Antibody Fv variants against a Microbacterium DUF3263 protein

The starting design is an antibody Fv that sits across a helical, arginine-rich face and a short loop of a DUF3263 domain-containing protein from Microbacterium. All structures and outcomes here are computed predictions, and none has been measured experimentally.

Target sequence: MPLDERSRALLDFESRWTGHTARKEEAVRSELSLTPARYYQVLGRLIETADALAYDPVLVHRLRRVRDSRRRGRAAGVGNRSGAALSGTAGLPGAAG

Starting design: VH: EVQLLESGGGLVQPGGSLRLSCAASGFTSIFGIMSWVRQAPGKGLEWVSAIYEIDDSTYYADSVKGRFTISRDNSKNTLYLQMNSLRAEDTAVYYCAKFIYSNTYWGQGTLVTVSS VL: DIQMTQSPSSLSASVGDRVTITCRASQSIDDWLNWYQQKPGKAPKLLIYAISRLQSGVPSRFSGSGSGTDFTLTISSLQPEDFATYYCQQLDDNDIITFGQGTKVEIK

This is the structural model for those sequences.
Amino acid sequence: MPLDERSRALLDFESRWTGHTARKEEAVRSELSLTPARYYQVLGRLIETADALAYDPVLVHRLRRVRDSRRRGRAAGVGNRSGAALSGTAGLPGAAG
Amino acid sequence: EVQLLESGGGLVQPGGSLRLSCAASGFTSIFGIMSWVRQAPGKGLEWVSAIYEIDDSTYYADSVKGRFTISRDNSKNTLYLQMNSLRAEDTAVYYCAKFIYSNTYWGQGTLVTVSS
Amino acid sequence: DIQMTQSPSSLSASVGDRVTITCRASQSIDDWLNWYQQKPGKAPKLLIYAISRLQSGVPSRFSGSGSGTDFTLTISSLQPEDFATYYCQQLDDNDIITFGQGTKVEIK
Repeated sequence: MPLDERSRALLDFESRWTGHTARKEEAVRSELSLTPARYYQVLGRLIETADALAYDPVLVHRLRRVRDSRRRGRAAGVGNRSGAALSGTAGLPGAAG
Repeated sequence: EVQLLESGGGLVQPGGSLRLSCAASGFTSIFGIMSWVRQAPGKGLEWVSAIYEIDDSTYYADSVKGRFTISRDNSKNTLYLQMNSLRAEDTAVYYCAKFIYSNTYWGQGTLVTVSS
Repeated sequence: DIQMTQSPSSLSASVGDRVTITCRASQSIDDWLNWYQQKPGKAPKLLIYAISRLQSGVPSRFSGSGSGTDFTLTISSLQPEDFATYYCQQLDDNDIITFGQGTKVEIK
């Protein structure tokens, strides 16, 4: 349990939200003081850590699978942006808590 | 009650160094952007540097890159700006600020004067 | 970096006048666009956040509008306490905070 308070709060926030809606994005701004783009960049880095996996393995495994699916869809293009892989209005499974 | 209190300003010769501190208290949110914003006499506001509370990532204006370092202590109640290789154009009032989406909190400012 | 260009850089106006200050971003920005008032010797005061949302305690004669690259602060009927310098400010997706150069509003 070395995951710090802010990282736990971020994962708990992601666990609470059930969709990729304007409502979630408004909550990202108002509760976390982040742009949605920045939120997904931070989340994308956080889910790569062993500490995040230990804290919420179900959520982190699910988010990693979504990231991997989007990376395969973009494989013809070069490069990977971790935050971008988790963003979108496509109804990410991670919000189905 | 939210409070930001800067200290460490003063007179320093060109090429010198100075460390600014900002004591933060009364904040309930652990998120936001801690920043230094300066204002030269008779001039506008200039953002200098920021540290994001979410991940401690740091960002700098081009005018200070390589010379200034922003940091926070382990308690995360104090923000610092280490200023090295100071120049006359760094003379300004330095504000500590915390940016959140629906508000911006400011300290009272601390004066840094760089003069021979 | 996104550049924020304010205009005018200064203006003279009388009590009761309608005042409009514009801020233009060099590229489209998110809705994290703020307006501040600053009086001599004081820290800036937030007036408007998120383009058009009035901060608590700020009189309703202040309003903000705009989208994309073009943003406006309006004072519908200038009061004696409104003579000050006004700044726009944005946060972009590259985590850079940028202020406009300021607009000084002076008594005519």

Numbering is sequential along each chain, with binder residues marked heavy or light. Heavy I30 and F31 lie against the helix bearing target R6. In CDR-H2, heavy I54 rests on target L34 and V42, while heavy D55 and D56 pair with target arginines. Heavy Y101 and light W32 meet the loop around target S33, and light D30 and D95 form salt bridges with target R29 and R38, respectively. This design is the first lead.

Variant 1. The mutations are heavy F31->I/D55->Q. The phenylalanine packs against target R6, A9 and L32, and the aspartate pairs with target R38 and R45. The variant ranks far lower and cannot be placed reliably on the target. Losing the ring, the charge or both could be responsible.

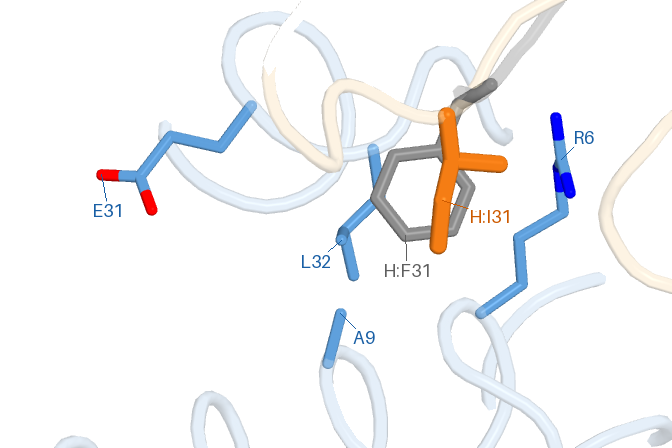
Heavy F31->I is shown with the old side chain in gray, the new one in orange, and target R6, A9, E31 and L32 in blue. Each close-up shows one of several predicted models, with close polar atoms joined by dashes; a bond that most other predictions lack is treated as absent in the text.

Variant 2. Heavy Y101->R/light D31->I replaces a CDR-H3 tyrosine that lies on target R29 and S30 and has a backbone hydrogen bond to target S33. The CDR-L1 aspartate has no steady contact. The pair is predicted to be highly damaging, and no dependable pose emerges. An arginine beside target R29 may be repelled, though its effect is not isolated.

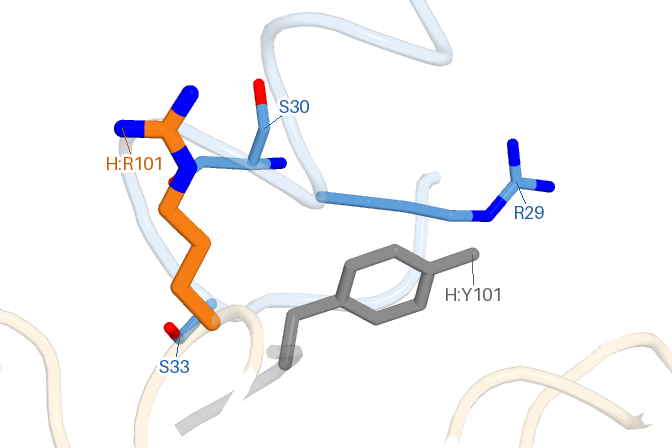
Heavy Y101->R is laid onto the earlier design's pose beside target R29, S30 and S33.

Variant 3. Heavy Y101->N changes only the tyrosine over target R29, S30 and S33. It ranks far below the current lead, with no trustworthy placement. A short amide probably cannot replace the broad surface of the ring.

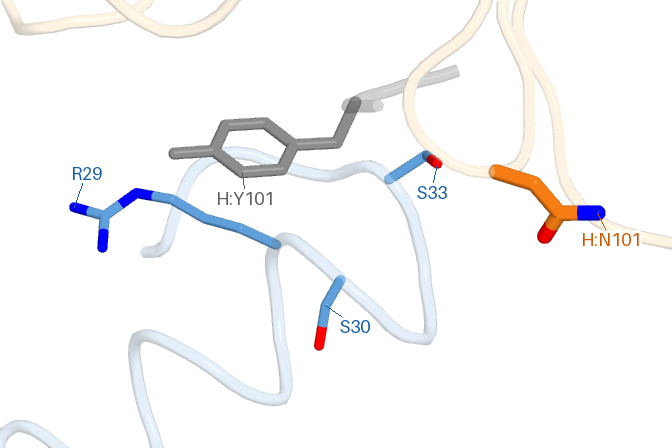
Heavy Y101->N is overlaid on the earlier pose with target R29, S30 and S33.

Variant 4. Heavy I100->L alters a CDR-H3 residue that only grazes target S33. The variant ranks higher and becomes the current lead. Leucine makes the same marginal contact, while target R38 loses its salt bridge to heavy D55 and its hydrogen bond to heavy S57. The contacts do not explain the gain.

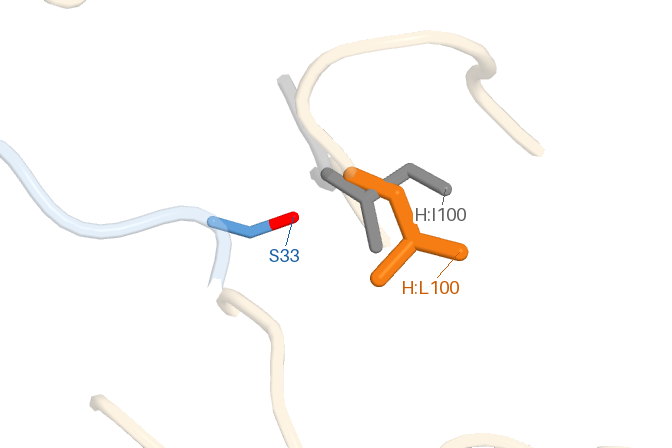
Heavy I100->L appears next to target S33.

Variant 5. Heavy I54->P replaces the residue that rests on target L34 and V42 and hydrogen bonds through its backbone to target R6. This is predicted to destabilize the complex greatly. Proline keeps only the L34 contact. Target R6 gains interactions with heavy I30 and E53 but loses those with heavy F31 and D56, and a salt bridge that light D31 makes to target R29 in the current lead disappears. Proline's constrained backbone likely reshapes CDR-H2.

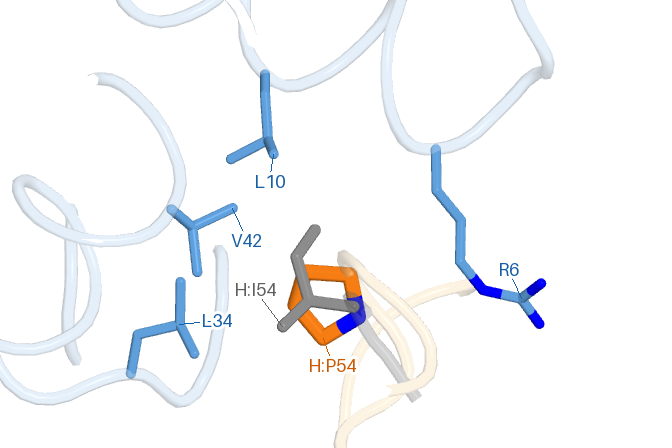
Heavy I54->P is drawn among target R6, L10, L34 and V42.

Variant 6. In heavy I30->L/S57->D, the original isoleucine lies against target E5 and R6, and the serine brushes target R38. The result ranks lower. Leucine keeps the isoleucine's partners, and heavy D57 and D55 both pair with target R38, but heavy F31 slips off target R6. The added salt bridges may fail to offset disturbed packing.

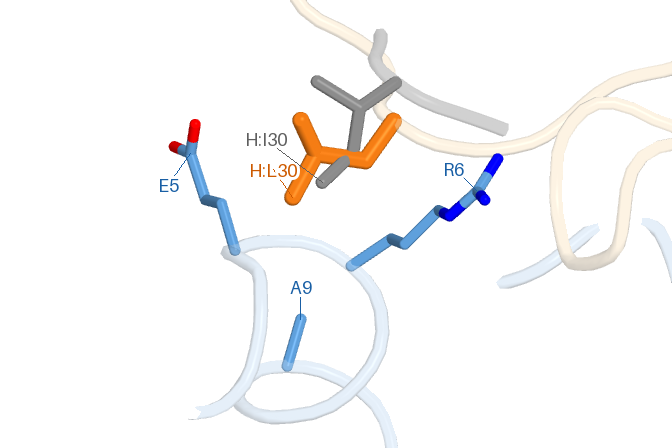
Heavy I30->L is shown beside target E5, R6 and A9.

Variant 7. Heavy Y101->S/light D92->V changes the tyrosine on target R29 and S30, along with a CDR-L3 aspartate that scarcely reaches target T35. The prediction is strongly damaging. Serine keeps the backbone bond to target S33 and hydrogen bonds to the backbone of target S30, but the packing is gone, and valine finds no steady partner. A new hydrogen bond seems a poor substitute for the ring.

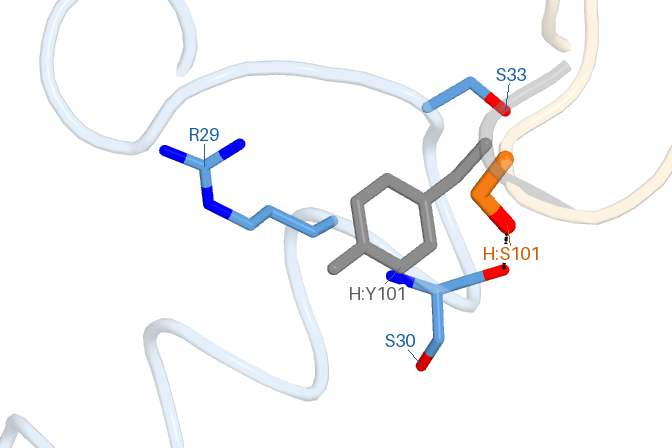
Target R29, S30 and S33 accompany heavy Y101->S.

Variant 8. Heavy I30->D/D56->W exchanges the isoleucine on target E5 and R6 and the aspartate paired with R6. It ranks much lower. Heavy D30 has no lasting contact, tryptophan lies against target R6 without a salt bridge, and heavy I54 loses its backbone bond to that arginine. Both mutations plausibly loosen the arrangement around it.

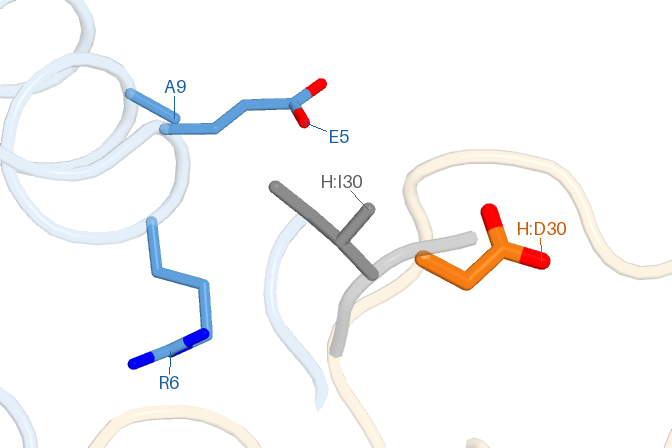
Heavy I30->D appears with target E5, R6 and A9.

Variant 9. Heavy E53->R/D55->G replaces a glutamate whose backbone bonds to target R6 and an aspartate paired with target R45. Marked destabilization of the complex is predicted. The new arginine hardly meets target R6, and glycine holds no contact. Heavy I54 gains target L10 but loses L34 and its backbone bond to R6. A less acidic loop probably suits these arginines poorly.

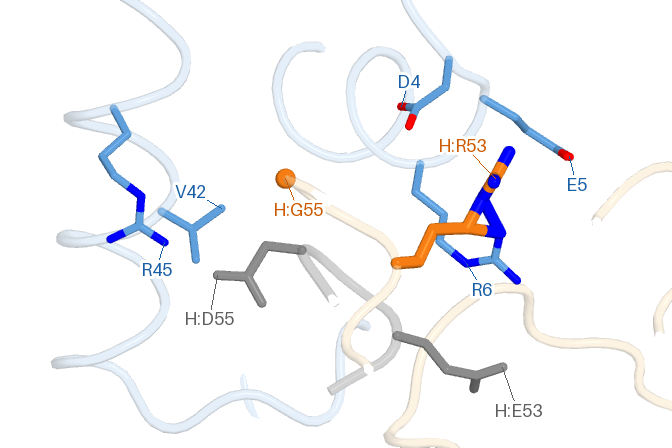
Heavy E53->R/D55->G is drawn with target D4, E5, R6, V42 and R45.

Variant 10. Heavy I30->E/L100->Y changes the isoleucine against target E5 and R6 and the leucine at the edge of target S33. The variant ranks far lower. Glutamate only skims target R6, and tyrosine stays marginal at S33. Lost packing at heavy position 30 is a plausible cause, though the bulkier tyrosine may contribute.

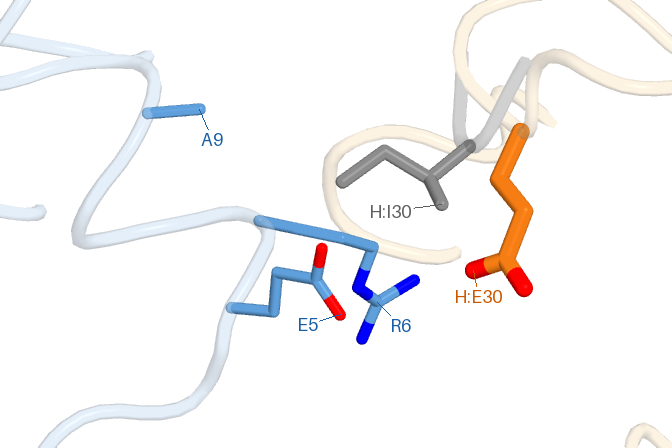
Heavy I30->E is shown near target E5, R6 and A9.

Variant 11. Heavy D55->R/Y101->G replaces the partner of target R45 and the ring over target R29 and S30. Together they are predicted to be severely damaging, and the pose is unresolved. Charge repulsion and the missing ring are both credible reasons.

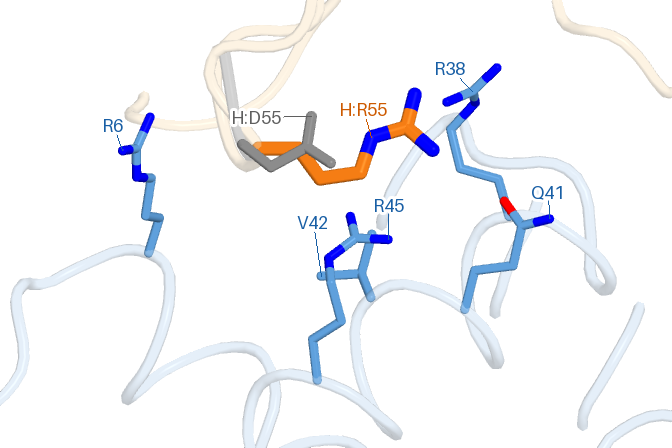
Heavy D55->R is laid onto the earlier pose among target R6, R38, Q41, V42 and R45.

Variant 12. Heavy Y101->K is a single mutation of the tyrosine contacting target R29, S30 and S33. It ranks far beneath the current lead. Lysine preserves the packing and the backbone bond but brings a positive charge close to target R29. Repulsion likely adds to the cost of trading a flat ring for a flexible chain.

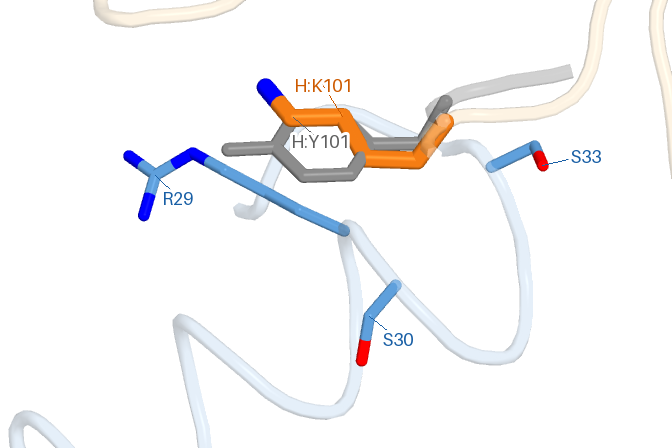
Heavy Y101->K appears beside target R29, S30 and S33.

Variant 13. Heavy I30->L/G32->T alters the isoleucine on target E5 and R6 and a glycine in faint contact with target L32 and S33. The pair is predicted to destabilize the complex substantially. Leucine retains only target E5, and threonine has no steady contact, although heavy D55 regains target R38 and light W32 reaches target T35. Threonine may distort CDR-H1 where glycine fits easily.

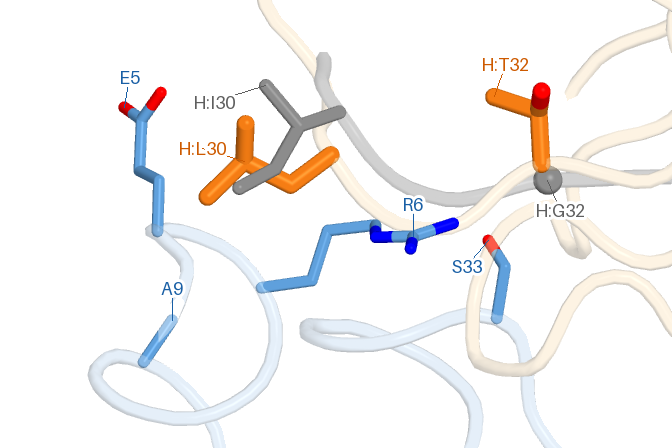
Heavy I30->L/G32->T is shown with target E5, R6, A9 and S33.

Variant 14. Light D31->W replaces an aspartate that, in the current lead, lies against target R29 and forms a salt bridge with it. This ranks lower. Tryptophan packs against target R29 and T35 with no charge pairing. Its bulk may fit poorly, and the cost of the lost bridge is unclear.

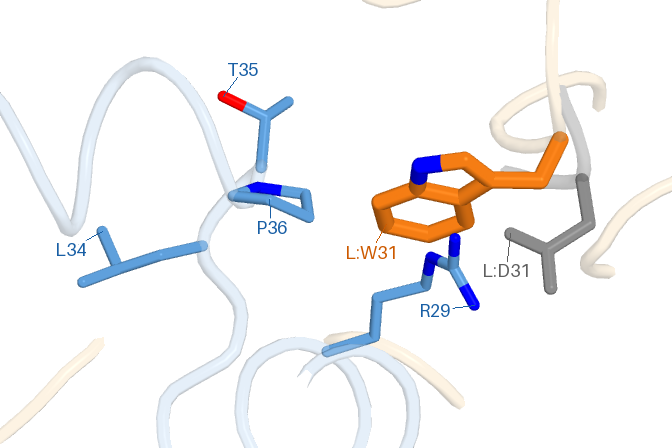
Light D31->W is drawn with target R29, L34, T35 and P36.

Variant 15. Heavy N103->E/light D31->A changes a CDR-H3 asparagine with no steady contact and the same aspartate paired with target R29. The combination is predicted to be advantageous and becomes the current lead. Alanine still touches target R29, while glutamate has no consistent partner. The salt bridge therefore seems dispensable here, but the contacts do not account for the gain, and neither mutation can be credited alone.

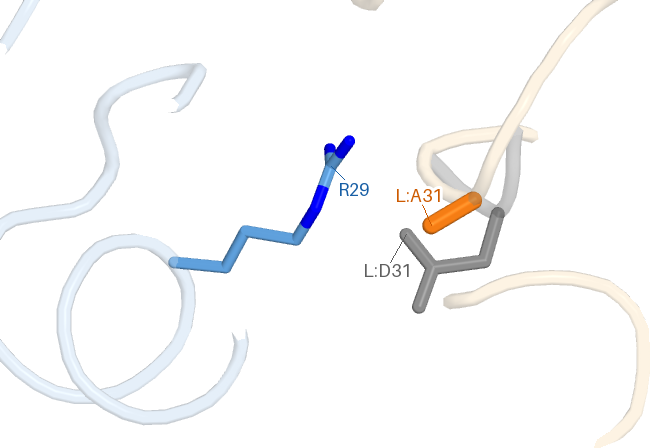
Light D31->A is shown next to target R29.

Variant 16. Light W32->S replaces the tryptophan resting on target S33. The variant ranks much lower. Serine only brushes target R29. Target R38 regains heavy D55 but loses its packing with heavy Y59 and its bond to the light N94 backbone. The large ring probably both covers the target loop and helps position neighboring binder loops.

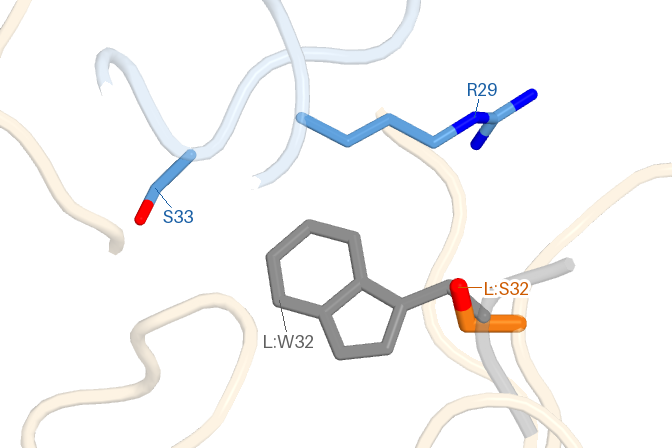
Light W32->S appears with target R29 and S33.

The best design overall is variant 15, which carries heavy I100->L/N103->E and light D31->A. It ranks far higher than the start, and its interface is predicted with moderate confidence.

Final design: VH: EVQLLESGGGLVQPGGSLRLSCAASGFTSIFGIMSWVRQAPGKGLEWVSAIYEIDDSTYYADSVKGRFTISRDNSKNTLYLQMNSLRAEDTAVYYCAKFLYSETYWGQGTLVTVSS VL: DIQMTQSPSSLSASVGDRVTITCRASQSIDAWLNWYQQKPGKAPKLLIYAISRLQSGVPSRFSGSGSGTDFTLTISSLQPEDFATYYCQQLDDNDIITFGQGTKVEIK

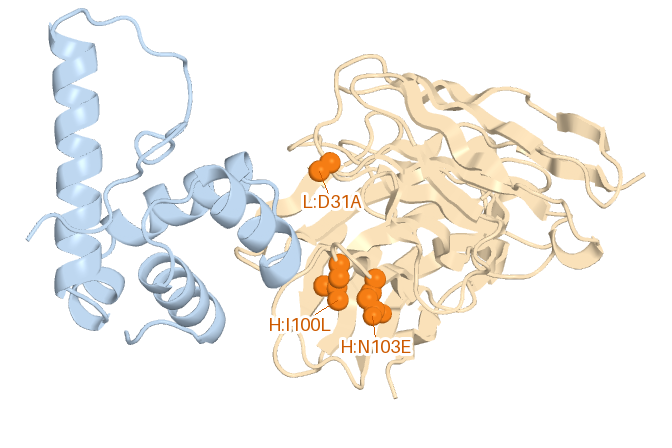
The whole final complex shows the target in pale blue, the binder in pale orange, and side chains that differ from the start as orange spheres.

The predictions favor a binder that combines hydrophobic packing with acids facing the target's arginines. The clearest preferences, each supported by a single mutation, are for the aromatic heavy Y101 over target R29 and S30, the large light W32 on target S33, and the aliphatic heavy I54 on target L34 and V42. Paired mutations also suggest keeping heavy I30 and F31 hydrophobic beside target R6, and heavy G32 small.

In the final model, heavy D56 and D55 pair with target R6 and R45, respectively, light D30 and D92 with target R29, and light R53 with target E26. Heavy Y52, heavy Y59 and light N94 surround target R38. The predicted gains come from the margins, with leucine at heavy 100, and glutamate at heavy 103 together with alanine at light 31.

The predictions argue against positive charges facing the target's arginines, small replacements for the aromatic residues, proline at heavy 54, tryptophan at light 31 and, less certainly, acids at heavy 30. They favor preserving the existing packing over adding salt bridges at its expense.